Researcher: The surface to cover is an exposed strand edge, with neighbouring helices and loops, on a bacterial Schlafen AlbA-2 domain-containing protein.

The target sequence is MLSGENKIDEECFINIVQTAVAINNIGRESNGYILVGVSDTKATADRVKTLYGVTPIECNGYYINGIDHEAVIQSKNIDNYFLFIKQKIESFNFNEALKQQILKDISLCSYEGLHVLKIEIKSVGEVCHFENRYYIRQGTATHLITDGEAISSLHRLYYS

The starting 64-residue minibinder is MSLYLFIISALGESEEAKKNGKKLDELIDKIFDSEEISKEKLKKFFKKVEDLAKDGGVAITIQR

In silico complex, binder last:
């Protein structure tokens, strides 16, 4: 979660939390997964190689670049970076029940020496917000809901 | 942005969507059953997730 200038990409962390809230708000039994360090184009893989010297590993048309290059830059090692990521997620203002579910089920995986971060989102059975705003998942996109009737309809789904 | 998000999510609250969500959860647990993922398991994972998405069971998003 670093920008091209090796600075913390706050927007990436915001997108992760917004997406988690949106997946939770699909329904009472909805689920989703976020893998950090996986891309889908050779152009993206080539850019990561150019910027960081990481050779992504191709698998079924996806490219595994991992997060190890960010860990070295930001936190010295992967274990410190994993702790930093959890602390960053914890710092955001969103429903405590969802926050605890995410922090409990976040983990590192390795593939051929590259670490990938896996985030599991399992609905906590209540409507969630991020910084007092509501998000829903529609197909492949996370959408901010601003319409009062749409927000009310979302709450009625959960009776919360 | 050097880091990318591979996002897999349920597509709604229908009985079919719930069934597909359970399939996804079972797949994740089977593939990510240890700290290290074998080449065979990762190939299987991507193939099965894509099949599920093509059938309209889940959504796959890559975010830059």
């Amino acid at each position: 979660m670093l920008s091209g200038e090796n600075k913390i990409d706050e927007e990436c962390f915001i997108n992760i939390v917004q997406t988690a809230v949106a997946i939770n708000n699909i329904g009472r039994e909805s689920n989703g997964y976020i893998l950090v360090g996986v891309s889908d184009t050779k152009a993206t893989a080539d850019r990561v190689k150019t910027l960081y010297g990481v050779t992504p590993i191709e698998c079924n048309g996806y490219y595994i670049n991992g997060i190890d290059h960010e860990a070295v830059i930001q936190s010295k090692n992967i274990d410190n970076y994993f702790l930093f990521i959890k602390q960053k997620i914890e710092s955001f203002n969103f429903n405590e029940a969802l926050k605890q579910q995410i922090l409990k089920d976040i983990s590192l995986c390795s593939y051929e020496g590259l670490h990938v971060l896996k985030i599991e989102i399992k609905s906590v059975g209540e409507v969630c917000h991020f910084e007092n705003r509501y998000y829903i998942r529609q197909g492949t996109a996370t959408h901010l809901i601003t319409d009062g009737e749409a927000i009310s309809s979302l709450h009625r789904l959960y009776y919360s | 942005m050097s880091l990318y998000l591979f996002i897999i999510s349920a597509l709604g609250e229908s009985e079919e969507a719930k069934k597909n969500g359970k399939k996804l959860d079972e797949l994740i647990d089977k593939i990510f059953d240890s700290e290290e993922i074998s080449k065979e398991k990762l190939k299987k994972f991507f193939k099965k997730v894509e099949d599920l998405a093509k059938d309209g069971g889940v959504a796959i998003t890559i975010q830059r």

How do they meet?

Modeller: The binder's first strand pairs with target N31, Y33 and L35. Its first helix lies over target Y33, its second over target C59, Y62 and Y111, and its last strand reaches target R137 and T140. These structures are predictions, and each mutation's effect comes from comparing computed interfaces, with nothing measured.

Researcher: The first candidate changes the binder with I37->M. What happens?

Modeller: It is expected to reduce affinity. This loop residue keeps its backbone hydrogen bond to target S110, but its side chain moves from target C109 toward S110 and Y111. Branched isoleucine may fit there better than flexible methionine.

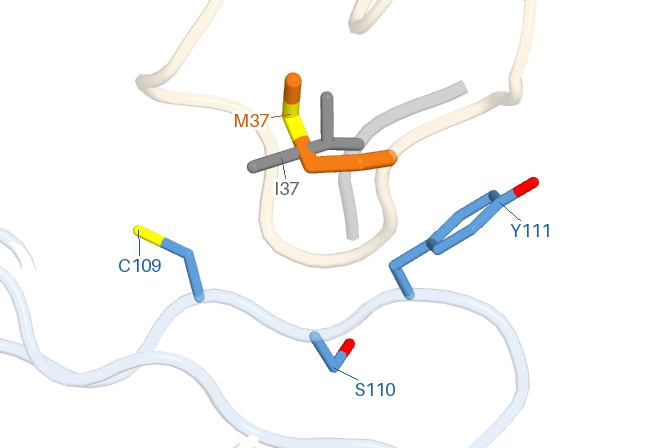
I37->M beside target C109, S110 and Y111, with the old side chain gray, the new one orange and target residues blue. Throughout, dashed lines are the polar contacts of just the one model drawn; a bond that most other predictions lack is treated as absent in the text.

Researcher: And L11->F/K39->I?

Modeller: The pair is predicted to bind much more weakly. Loop position 11 still meets target G139. In the second helix, lysine only grazes target Y111 and E112, whereas isoleucine rests against C59 and Y111. Added hydrophobic contact is no guarantee of improvement, and the contacts don't explain this loss.

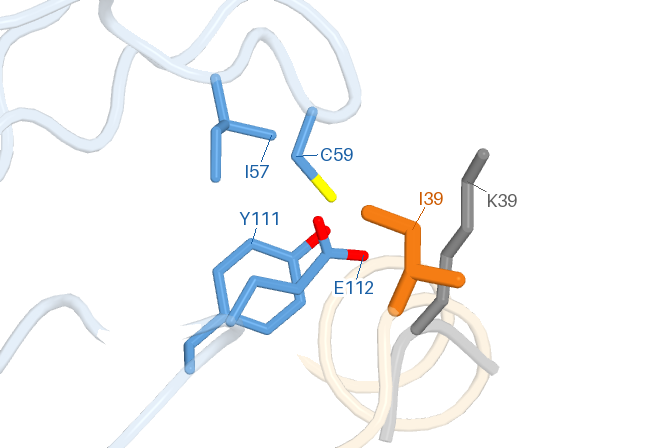
K39->I with target C59, Y111 and E112.

Researcher: What about F6->Y/L24->A?

Modeller: The modelled interaction gets far weaker. Tyrosine keeps the strand's contacts with target L35, V38 and Y62, but brings a hydroxyl into largely nonpolar surroundings. Alanine in the first helix no longer reaches target Y33. Either change could be costly.

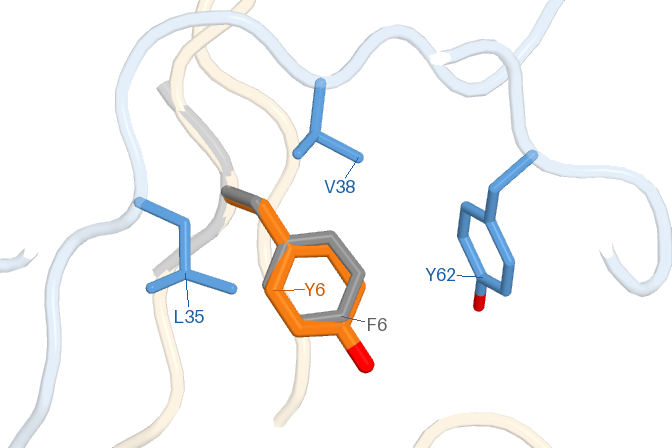
F6->Y among target L35, V38 and Y62.

Researcher: How does A59->S fare?

Modeller: It is predicted to be neutral. Alanine in the last strand only brushes target G139 and T140. Serine also skims target R137 but forms no hydrogen bond, so its hydroxyl seems to add little.

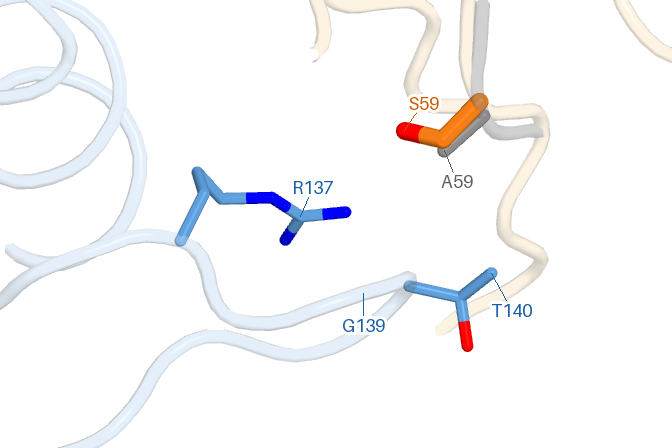
A59->S near target R137, G139 and T140.

Researcher: What does E35->S/K43->R do?

Modeller: Predicted affinity is about the same. Loop position 35 loses a hydrogen bond to target S110 but keeps the backbone pairing. Arginine in the second helix, long and positive like lysine, preserves the contacts with target C59 and N60.

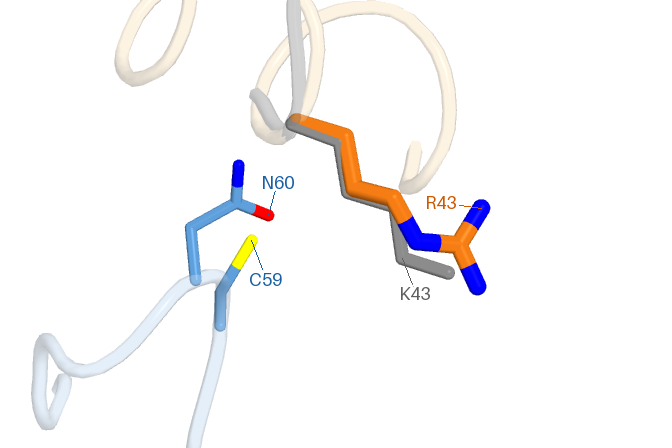
K43->R beside target C59 and N60.

Researcher: And S2->V/F45->Y?

Modeller: The computed effect is neutral. Serine near the binder's tip hardly reaches the target, and valine finds no stable partner. Tyrosine in the second helix gives up phenylalanine's contact with target L35. A new salt bridge from binder K18 to target E29 may offset that.

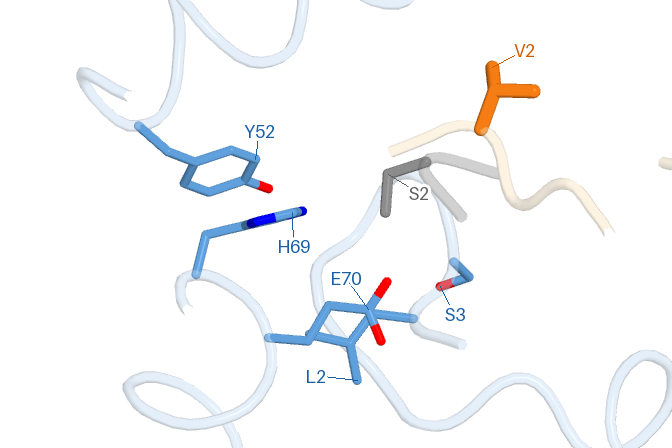
S2->V near target Y52, H69 and E70.

Researcher: What comes of I8->Y/G12->D?

Modeller: This candidate is computed to be unfavorable. Strand position 8 still pairs with target Y33 through its backbone, and loop position 12 stays barely within reach of target I26. Binder F46 loses target N60, but the cause is unclear. A bulkier ring or the loss of a flexible glycine might strain the binder.

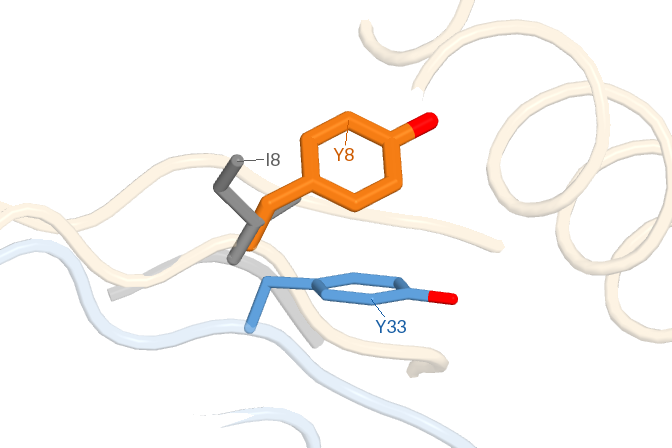
I8->Y beside target Y33.

Researcher: How about E35->Q/F46->M?

Modeller: The modelled interaction gets weaker. From the second helix, F46 spans target V38, C59, N60, Y62 and I64, while methionine retains only N60 and Y62. Glutamine keeps the backbone pairing with target S110, as serine does in an earlier, neutral candidate. The lost aromatic ring is therefore the likelier cause, though it is not isolated.

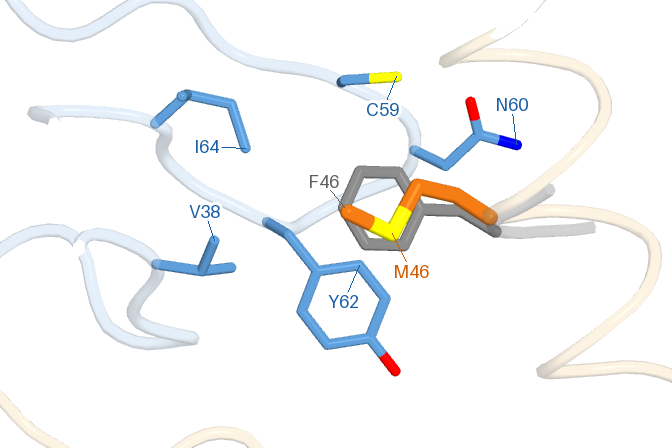
F46->M among target V38, C59, N60, Y62 and I64.

Researcher: What does I7->M change?

Modeller: Expected affinity hardly moves. Both side chains extend from the first strand onto target T19 and I34, so this spot appears to accept either hydrophobic shape.

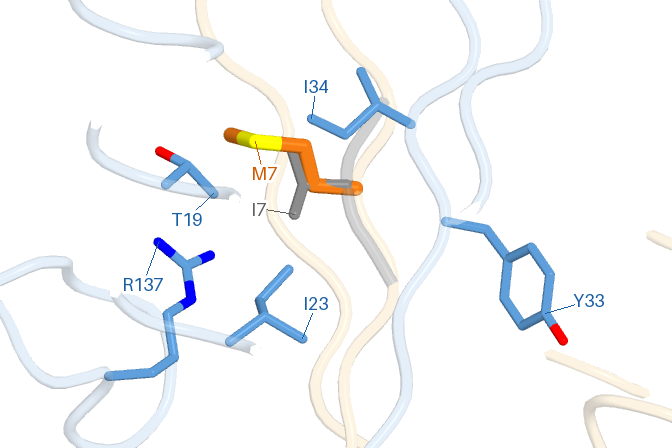
I7->M with target T19 and I34.

Researcher: And L3->M/E35->V?

Modeller: Together they are predicted to be neutral. Methionine in the opening loop keeps leucine's contact with target M1 and adds C12 and V36, while binder I7 loses target I34. Valine preserves the backbone pairing with target S110, suggesting that position 35 serves mainly through its backbone. The parent sequence is still the starting one.

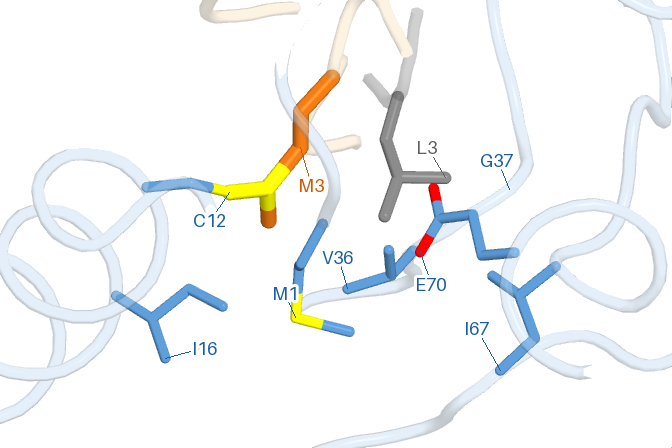
L3->M near target M1, C12 and V36.

Researcher: What happens with A10->I/T61->S?

Modeller: The pair is expected to enhance affinity, and becomes the parent sequence. Just past the first strand, isoleucine keeps alanine's backbone bond to target N31 and adds contact with target I26 and S30. Serine in the last strand still hydrogen-bonds to target R137, though it loses the bond to the backbone of target T140. Better filling at position 10 is a plausible reason, but neither mutation appears alone.

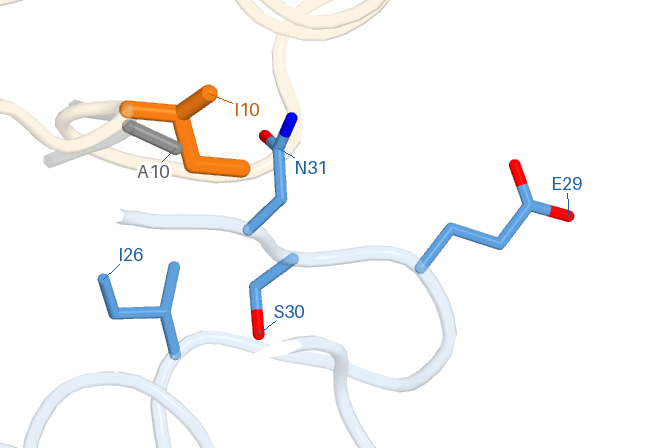
A10->I with target I26, S30 and N31.

Researcher: From that parent sequence, what does F32->D/S61->H do?

Modeller: It is predicted to be deleterious. In the loop after the first helix, aspartate forms a salt bridge with target K118 but abandons phenylalanine's contact with target C109. Histidine loses the hydrogen bond to target R137, and binder E35 loses its pairing with target S110. The new charge pair apparently cannot cover those losses.

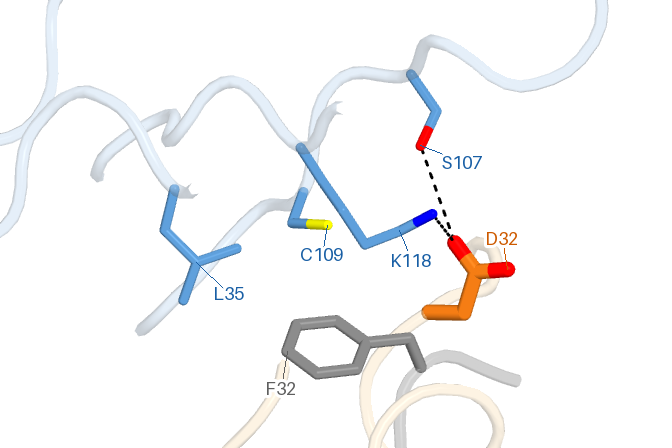
F32->D beside target C109 and K118.

Researcher: And K47->H?

Modeller: No real change in affinity is predicted. Either side chain on the second helix only grazes target N60, so the position is probably peripheral.

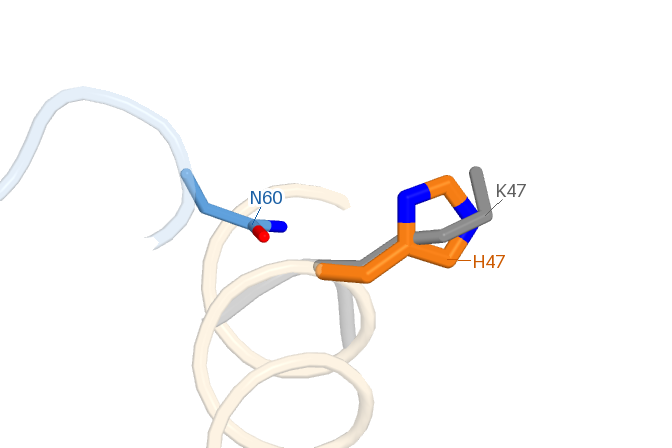
K47->H near target N60.

Researcher: How does S2->N fare?

Modeller: It is computed to be neutral, so the parent sequence stays. Serine now hydrogen-bonds to target E70. Asparagine does too, adding bonds to target N65 and the G66 backbone, and contact with V36. Bonds at a flexible tip may gain little over bonds to water.

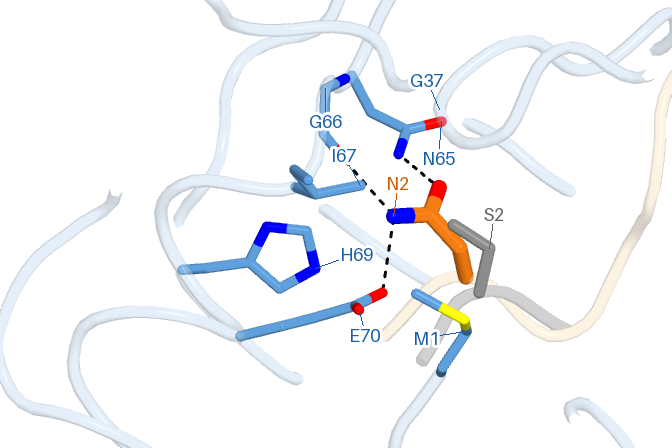
S2->N among target N65, G66 and E70.

Researcher: What about I10->L/L11->I?

Modeller: This candidate is predicted to bind more weakly. Leucine at 10 keeps the backbone bond to target N31, but leans on that residue instead of target I26 and S30. Isoleucine at 11 loses target G139. The swaps are between isomers, so side-chain branching seems to matter in this loop.

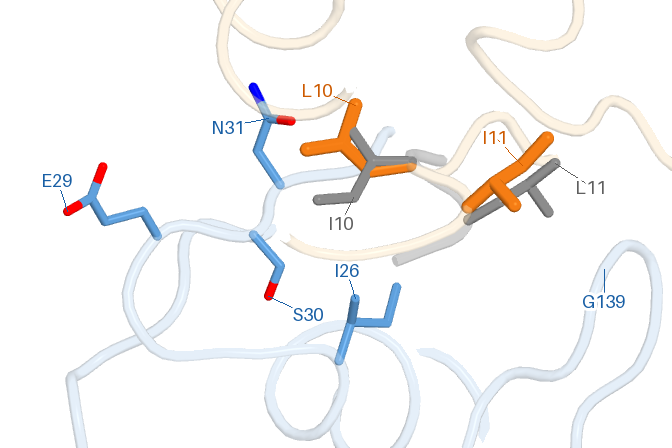
I10->L/L11->I with target I26, S30, N31 and G139.

Researcher: And G12->R/I28->L?

Modeller: They are expected to reduce affinity. Arginine, like glycine, barely reaches target I26, and leucine in the first helix still lies against target Y33. Polar contacts come and go elsewhere without explaining the result. Both candidates that replace G12 lose ground, which hints that the loop favors glycine, but each carries a second mutation.

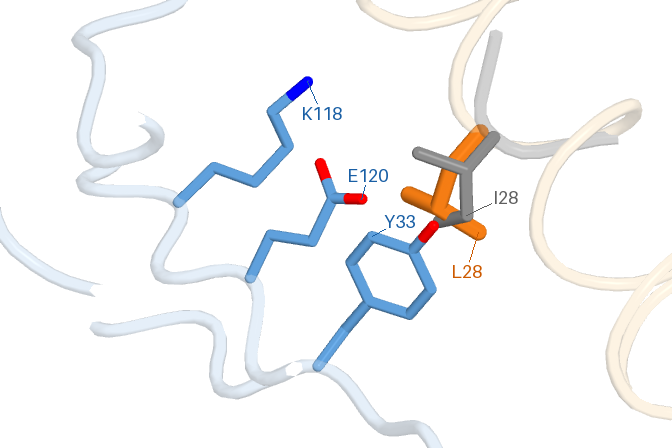
I28->L near target Y33, K118 and E120.

Researcher: What does D25->S do?

Modeller: It is predicted to be beneficial, and is carried forward. Aspartate in the first helix hydrogen-bonds to target Y33 and forms a salt bridge with target K122, but sits close to the negative target E120. Serine gives up those bonds and only brushes the area. Relief of that repulsion may outweigh the losses. The binder also shifts: its Y4 gains a backbone bond to target G37 and its L3 reaches target C12 and I67, while its I10 and L11 lose target I26 and G139.

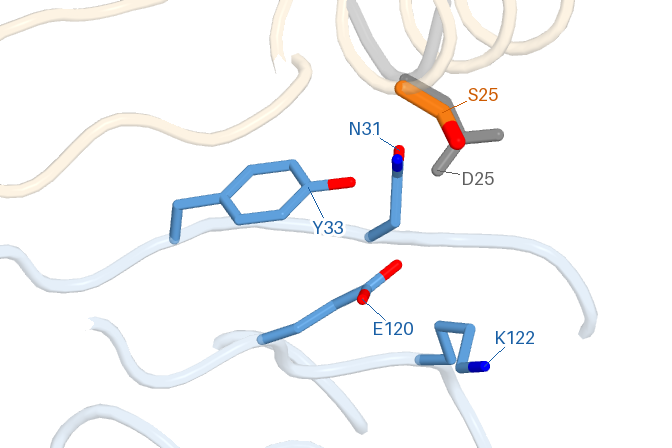
D25->S with target Y33, E120 and K122.

Researcher: Which design is best overall?

Modeller: The one carrying A10->I/D25->S/T61->S. It is predicted to bind much more tightly than the start, with a confidently modelled interface.

Its sequence is MSLYLFIISILGESEEAKKNGKKLSELIDKIFDSEEISKEKLKKFFKKVEDLAKDGGVAISIQR

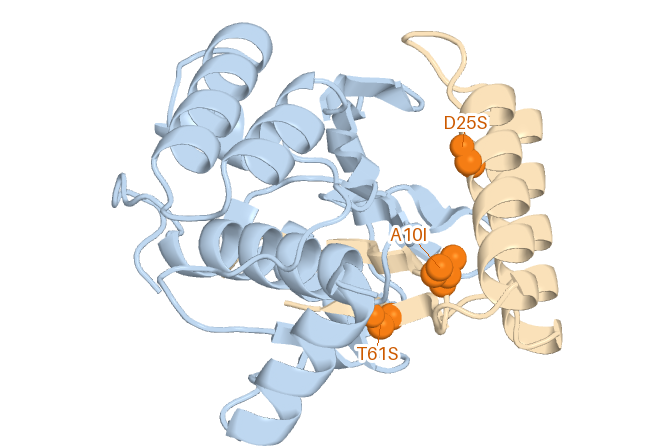
The final complex, with the target pale blue, the binder pale orange and side chains that differ from the start as orange spheres.

Researcher: What does this target want from a binder?

Modeller: The predictions favor a strand whose backbone pairs with target N31, Y33, L35 and G37, with hydrophobic side chains at binder positions 5 to 7 and isoleucine at 10. Around it they favor nonpolar cover: binder L24 and I28 over target Y33, F32 and I37 against target C109, and F46 across the patch around target V38 and Y62. Binder position 61 appears to suit a small hydroxyl side chain that bonds to target R137, and position 25 favors neutral serine over an acid beside target E120.

Binder positions 2, 7, 35, 43, 47 and 59 look tolerant of the substitutions examined. The predictions argue against methionine at 37 and, less certainly because the mutations come in pairs, against shrinking L24, replacing F6, F32, F46 or G12, altering I8, or making the changes seen at L11 and K39. Extra hydrogen bonds or salt bridges alone are no assurance of tighter predicted binding.